Lessons from a minibinder for a DUF2019 protein

The target is a DUF2019 domain-containing protein from Hyphomicrobiales, possibly a single domain of it.

Target sequence: MTRTKLASMSVPQLVELFTAIGLNQYTARMGDDIAKYNRLFDEMTLVVGELQRRAGDQRSALIKLYDHPNIQVRLAAAKKTLALAPSQARQLIEAVAGSGQPVYAGDAGMCLWALDQGIFKPA

Starting binder: MTKKEVIEKFIKELREKAGLTDEKTLEKIRKFLEKEAEHKDNEEAVFNIYDFTVRVAFEVGLEGSADMSTLFDLIREFLLELFKVKEEEAKQ

All structures and effects on binding described here are computed, and none has been tested by experiment.

1. Q: The binder's Arg55 forms a salt bridge with target Asp32, Phe58 has no steady contact, and Phe83 touches target Ile119. What do Arg55Lys, Phe58Ala and Phe83His do together? A: They bring a predicted gain, and this variant becomes the current lead. Lys55 keeps the bridge, His83 still meets Ile119, and Ala58 makes no steady contact. With such similar contacts, this comparison cannot say which edit helps.

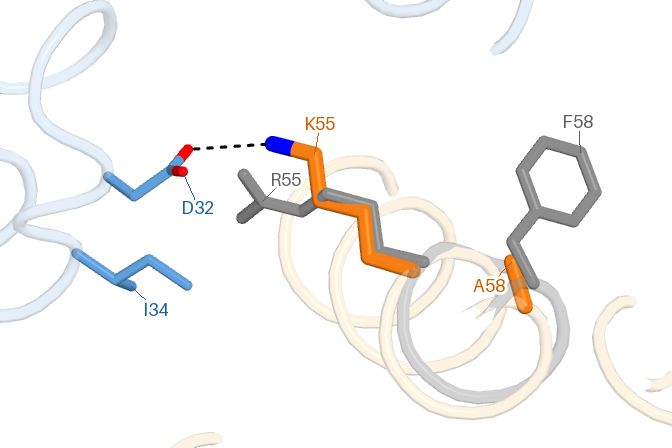
Arg55Lys and Phe58Ala near target Asp32 and Ile34, with old side chains gray, new ones orange and target residues blue. Only one of the repeated predictions is pictured each time, with dashes for its possible hydrogen bonds; the text counts only contacts that most of the models share.

2. Q: Binder Glu43 touches target Phe41, Lys79 and Phe120 and pairs with Lys80. Binder Asn48 hydrogen-bonds to target Asn38, and Leu80 rests on target Trp113 and Gln117. What follows from Glu43Leu, Asn48Gly and Leu80Asn? A: A large predicted loss. The binder can no longer be placed reliably on the target, and no single edit can be blamed.

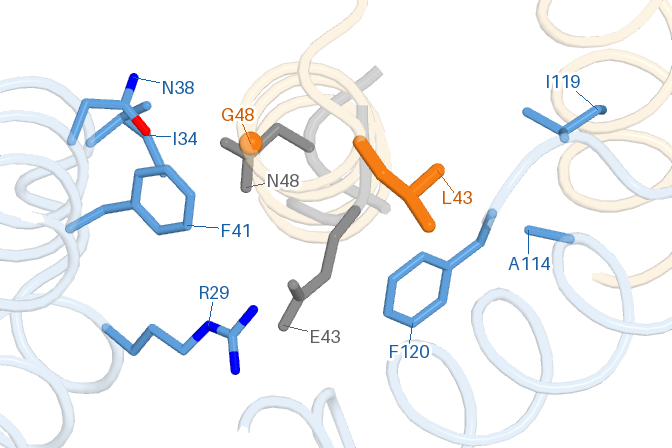
Glu43Leu and Asn48Gly with target Asn38, Phe41, Phe120 and their neighbors.

3. Q: In helix 3, the binder's Phe47 lies against target Arg29, Val103, Gly106 and Asp107. How does Phe47Gln fare? A: Predicted binding is greatly reduced. The binder shifts, and Gln47 instead hydrogen-bonds to target Tyr37 and Lys79 and touches Phe41. These bonds probably cannot replace a broad nonpolar ring fitted against the target's surface.

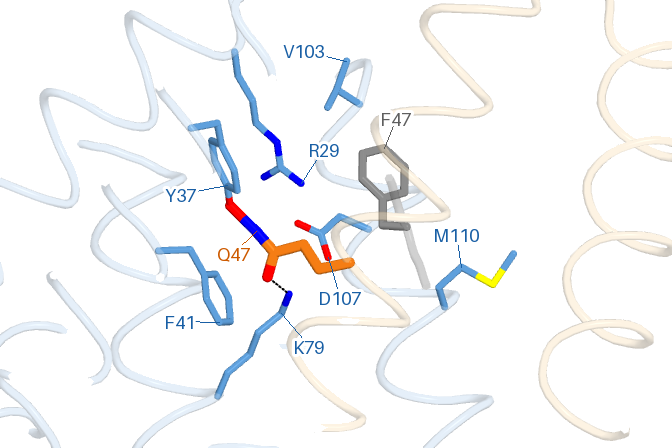
Phe47Gln with target Arg29, Tyr37, Lys79, Val103 and Asp107.

4. Q: Leu80, in the binder's helix 4, contacts target Trp113 and Gln117. What is the effect of Leu80Ser? A: The predicted effect is negative. Ser80 only grazes target Trp113 and Ile119. A small polar side chain likely leaves too much of the tryptophan's ring uncovered.

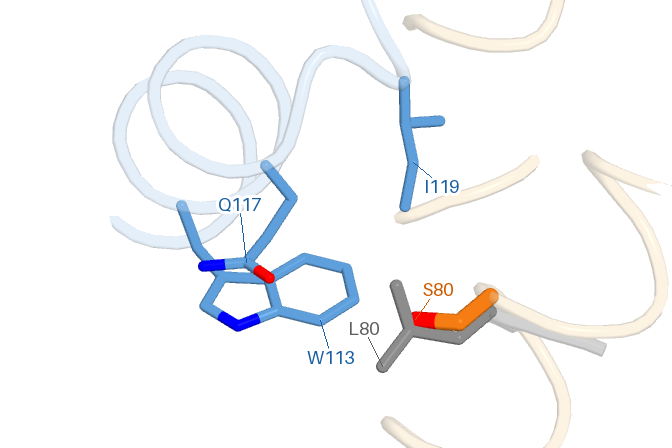
Leu80Ser with target Trp113, Gln117 and Ile119.

5. Q: And if the same leucine, against target Trp113 and Gln117, takes the edit Leu80Val? A: Predicted binding is essentially unchanged, and the current lead stays. The binder shifts, with Val80 holding Trp113 but not Gln117. Read alongside serine, this suggests that nonpolar contact with the tryptophan matters more than reaching the glutamine.

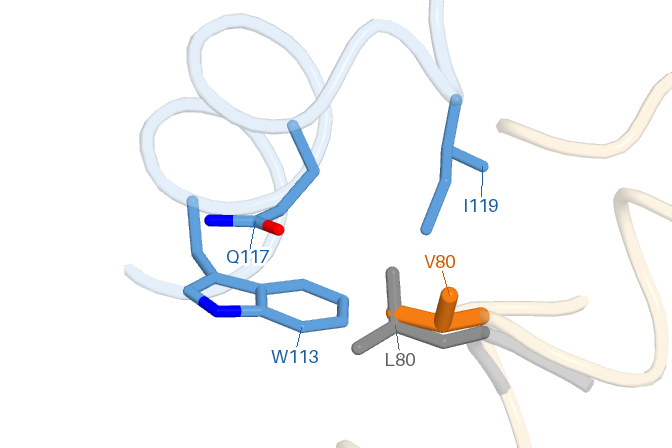
Leu80Val with target Trp113, Gln117 and Ile119.

6. Q: Binder Lys55, in helix 3, forms a salt bridge with Asp32 in a target loop. What does reversing the earlier edit, with Lys55Arg, do? A: The variant is inferior by the score. Arg55 makes the same bridge, so the contacts do not explain the difference. The reversal does suggest that lysine contributed to the first variant's predicted gain.

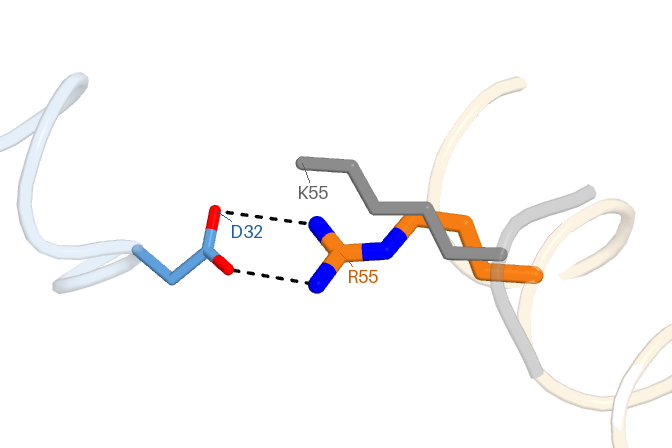
Lys55Arg with target Asp32.

7. Q: Binder Phe47 covers target Arg29, Val103, Gly106 and Asp107. How does Phe47Asn compare? A: It is predicted to be very harmful. Asn47 gives up that patch and hydrogen-bonds to target Lys79. As with glutamine, a polar amide seems a poor substitute for the ring's size and nonpolar surface.

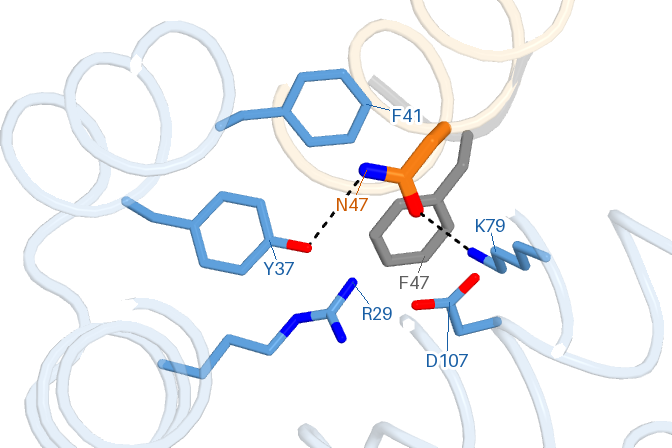
Phe47Asn with target Arg29, Lys79 and Asp107, the old binder laid onto the new pose.

8. Q: What happens when binder Lys55, the salt-bridge partner of target Asp32, undergoes Lys55His? A: There is a predicted loss. His55 touches and hydrogen-bonds to Asp32, but the bridge is gone, and binder Phe47 loses target Gly106. Histidine is shorter and mostly neutral, which may matter, though the arginine variant indicates that charge alone is not enough.

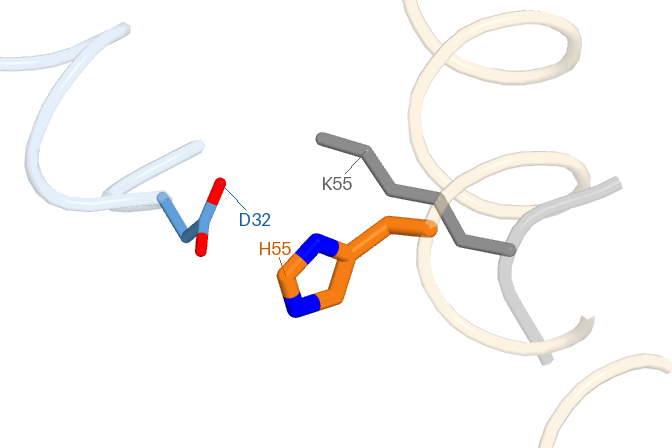
Lys55His with target Asp32.

9. Q: Early in helix 3, binder Glu43 meets target Phe41, Lys79 and Phe120 and forms a salt bridge with Lys80. What comes of Glu43Ile? A: The predicted effect is strongly negative. Ile43 touches target Cys111 and Phe120 and leaves both lysines and Phe41. The lost charge pairing could contribute, but so could an awkward fit of the branched side chain, and this variant cannot separate the two.

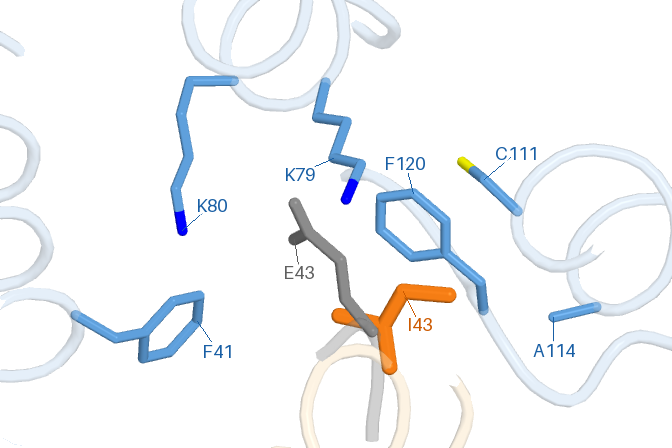
Glu43Ile with target Phe41, Lys79, Lys80, Cys111 and Phe120.

10. Q: Asp41, in the binder's loop before helix 3, leans on target Phe41. What does Asp41Glu do? A: Predicted binding is improved, and this variant becomes the current lead. Glu41 keeps the negative charge and adds one carbon of reach, yet has no steady target contact in this model. The contacts offer no explanation for the result.

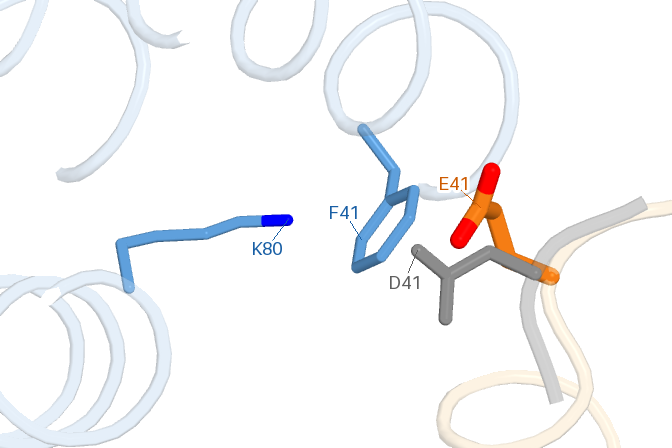
Asp41Glu with target Phe41 and Lys80.

11. Q: In the same binder loop, His39 touches target Asn38. What about His39Arg? A: The edit is predicted to be harmless, with no clear benefit, and is not carried forward. Arg39 keeps Asn38 and forms a salt bridge with target Asp42, while binder Glu43 pairs with target Lys80. Such bridges may add little if water competes for the charges.

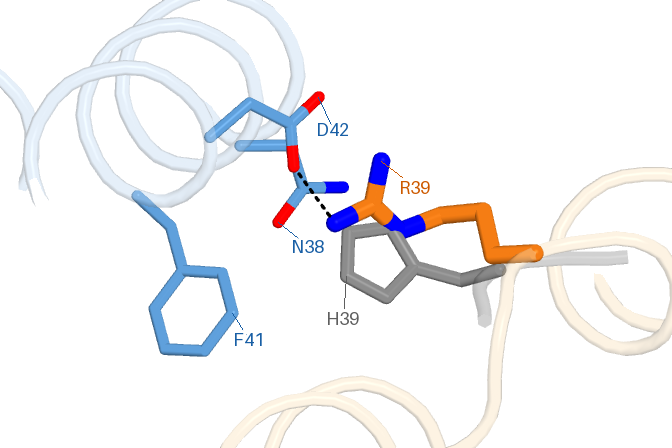
His39Arg with target Asn38, Phe41 and Asp42.

12. Q: Binder Phe47 now touches target Met110 as well as Arg29, Val103, Gly106 and Asp107. Binder Leu80 meets target Trp113 and Gln117, and Glu87 pairs with target Lys121. How do Phe47Met, Leu80Met and Glu87Arg fare? A: The variant is far inferior by the score. The binder docks differently: Met47 moves to target Cys111, Ala114, Leu115 and Phe120, with its backbone bonded to Lys79. Met80 touches Met110 and Trp113, and Arg87 hydrogen-bonds to Gln117. Losing the ring or reversing the charge facing Lys121 might be responsible, but neither is isolated here.

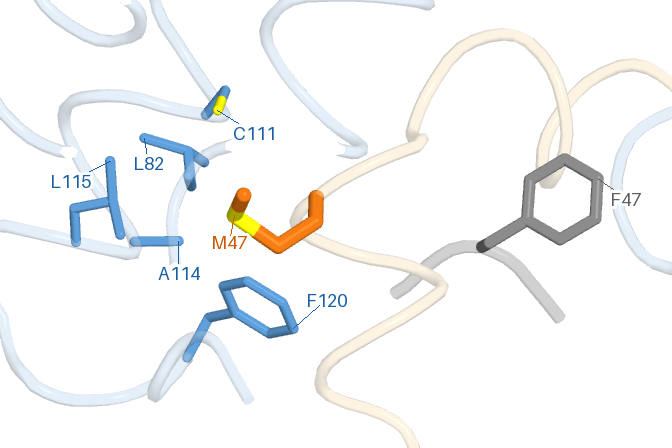
Phe47Met with target Cys111, Ala114, Leu115 and Phe120, the old binder laid onto the new pose.

13. Q: Phe32, in the binder's helix 2, sits against target Ile34. What is the result of Phe32Leu? A: A large predicted loss. Leu32 has no steady target contact, the binder shifts, and its Glu36 and His39 both let go of target Asn38. Leucine is nonpolar too, so the missing ingredient is probably the ring's reach or shape.

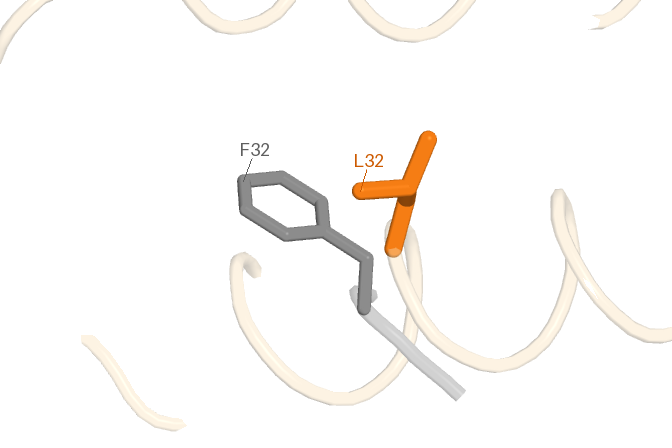
Phe32Leu, with the old binder laid onto the new pose.

14. Q: In the current lead, binder Glu43 touches target Lys79 and Phe120, without a salt bridge to Lys80. What does Glu43Val do? A: The predicted effect is about neutral, and glutamate stays. Val43 keeps only Phe120, while binder His83 gains a hydrogen bond to target Lys121. The charge is evidently dispensable in this setting. Valine may fit where the larger isoleucine does not, although the two were tried on different leads.

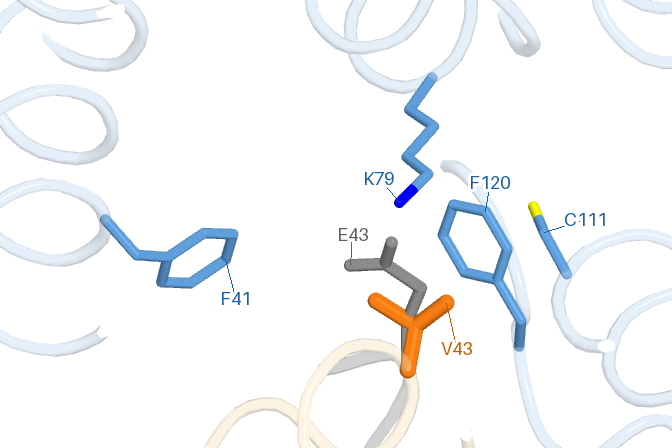
Glu43Val with target Phe41, Lys79, Cys111 and Phe120.

15. Q: Leu79, in the binder's helix 4, lies on target Trp113. How does Leu79Phe turn out? A: Predicted binding is sharply reduced. Phe79 still touches Trp113, but the binder shifts, parting its Leu80 from target Gln117 and its Glu44 from target Arg29. The ring may be too bulky for the space that leucine fills.

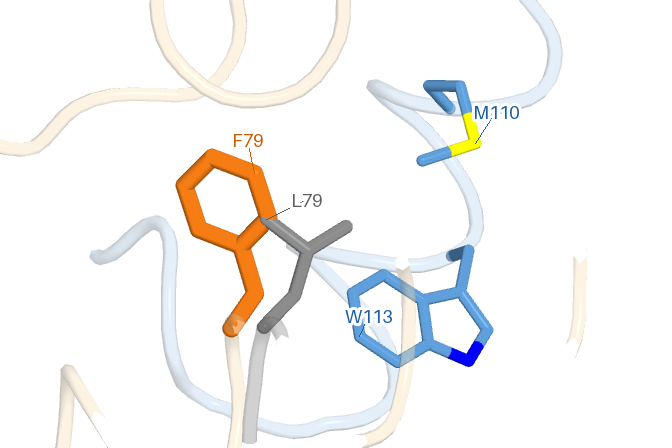
Leu79Phe with target Met110 and Trp113.

16. Q: Back at binder Phe32, which contacts target Ile34, what does Phe32Val do? A: It is predicted to be harmful, though less so than leucine. Val32 makes no steady target contact, and binder Glu36 and His39 again lose target Asn38. Both replacements suggest that the ring supports this edge of the interface, but the contacts leave unclear why the smaller one costs less.

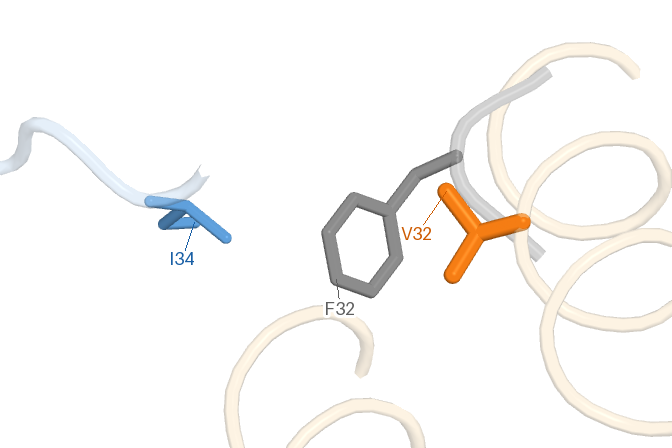
Phe32Val with target Ile34.

17. Q: Binder His39 touches target Asn38, Glu43 meets target Lys79 and Phe120, and Phe47 spans target Arg29, Val103, Gly106, Asp107 and Met110. What follows from His39Phe, Glu43Lys and Phe47Gln? A: The predicted effect is severely negative. No dependable bound arrangement emerges. Phe47Gln alone gave a large predicted loss on an earlier lead, and Lys43 could repel the target's lysines, but each edit's share is unknown.

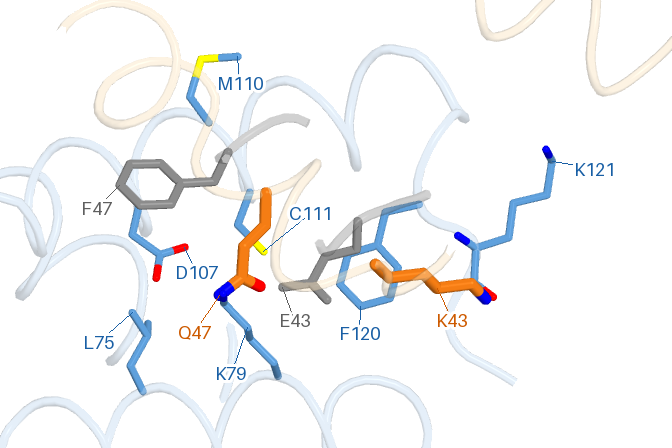
Phe47Gln and Glu43Lys with target Lys79, Asp107, Met110 and Phe120, the variant laid onto the earlier design's pose.

18. Q: Binder Lys55 still pairs with target Asp32. How does Lys55Tyr compare? A: It is far inferior by the score. Tyr55 has no steady contact with the target. Arginine and histidine at least held on to Asp32, which may be why their predicted losses are smaller.

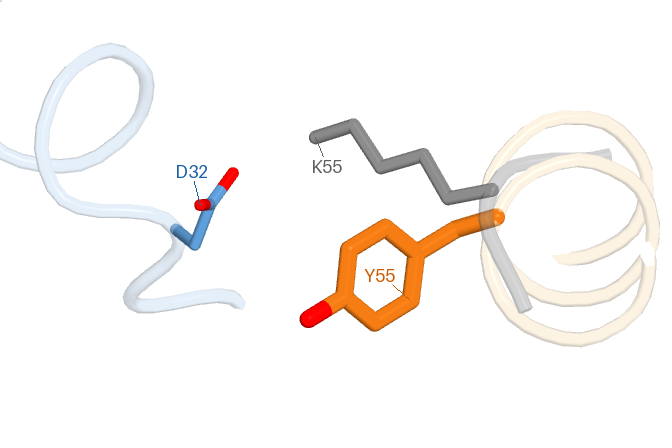
Lys55Tyr with target Asp32.

19. Q: In helix 3, binder Glu44 forms a salt bridge with target Arg29 and touches Tyr37 and Phe41. What does Glu44Leu do? A: The edit is predicted to be helpful, and this variant becomes the current lead. Leu44 gives up the bridge and nestles against target Tyr37, Asn38 and Phe41. Binder Asn42 also gains a hydrogen bond to the backbone of target Ile119, and Glu43 pairs with target Lys80. A nonpolar side chain probably suits the two aromatic rings better than a carboxylate, which is costly to shield from water.

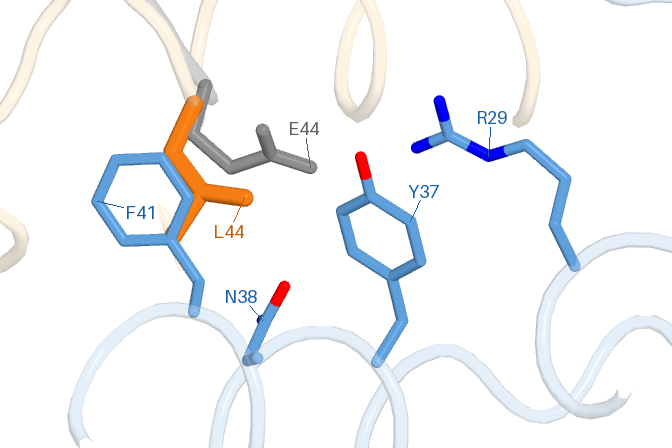
Glu44Leu with target Arg29, Tyr37, Asn38 and Phe41.

The best design overall is variant 19, which carries Asp41Glu, Glu44Leu, Arg55Lys, Phe58Ala and Phe83His. Its interface is modelled with confidence, and its predicted binding is greatly improved over the start.

Final binder: MTKKEVIEKFIKELREKAGLTDEKTLEKIRKFLEKEAEHKENELAVFNIYDFTVKVAAEVGLEGSADMSTLFDLIREFLLELHKVKEEEAKQ

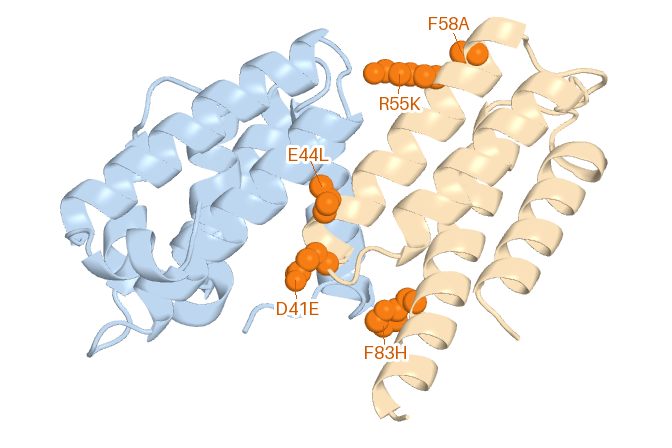
The whole final complex, with the target pale blue, the binder pale orange and side chains that differ from the start as orange spheres.

What does this target want from a binder? The predictions favor well-fitted nonpolar side chains on its helices. That means phenylalanine at binder position 47, over target Val103, Gly106 and Met110, and another at 32, against target Ile34. It also means leucine at 44, beside target Tyr37 and Phe41, and, against target Trp113, leucine at 79 with leucine or valine at 80.

Among the polar positions, the predictions favor lysine at 55, facing target Asp32, and glutamate at 41, for reasons that remain unclear. Position 43 accepts glutamate or valine, and 39 histidine or arginine. Binder Asn48 and Glu87 meet target Asn38 and Lys121, but were never changed alone, so their importance is uncertain.

The predictions argue against polar amides at 47, smaller aliphatic residues at 32, isoleucine at 43, phenylalanine at 79, serine at 80 and every tested replacement for Lys55. On this surface, a new hydrogen bond or salt bridge appears to be worth less than a side chain of the right size and shape.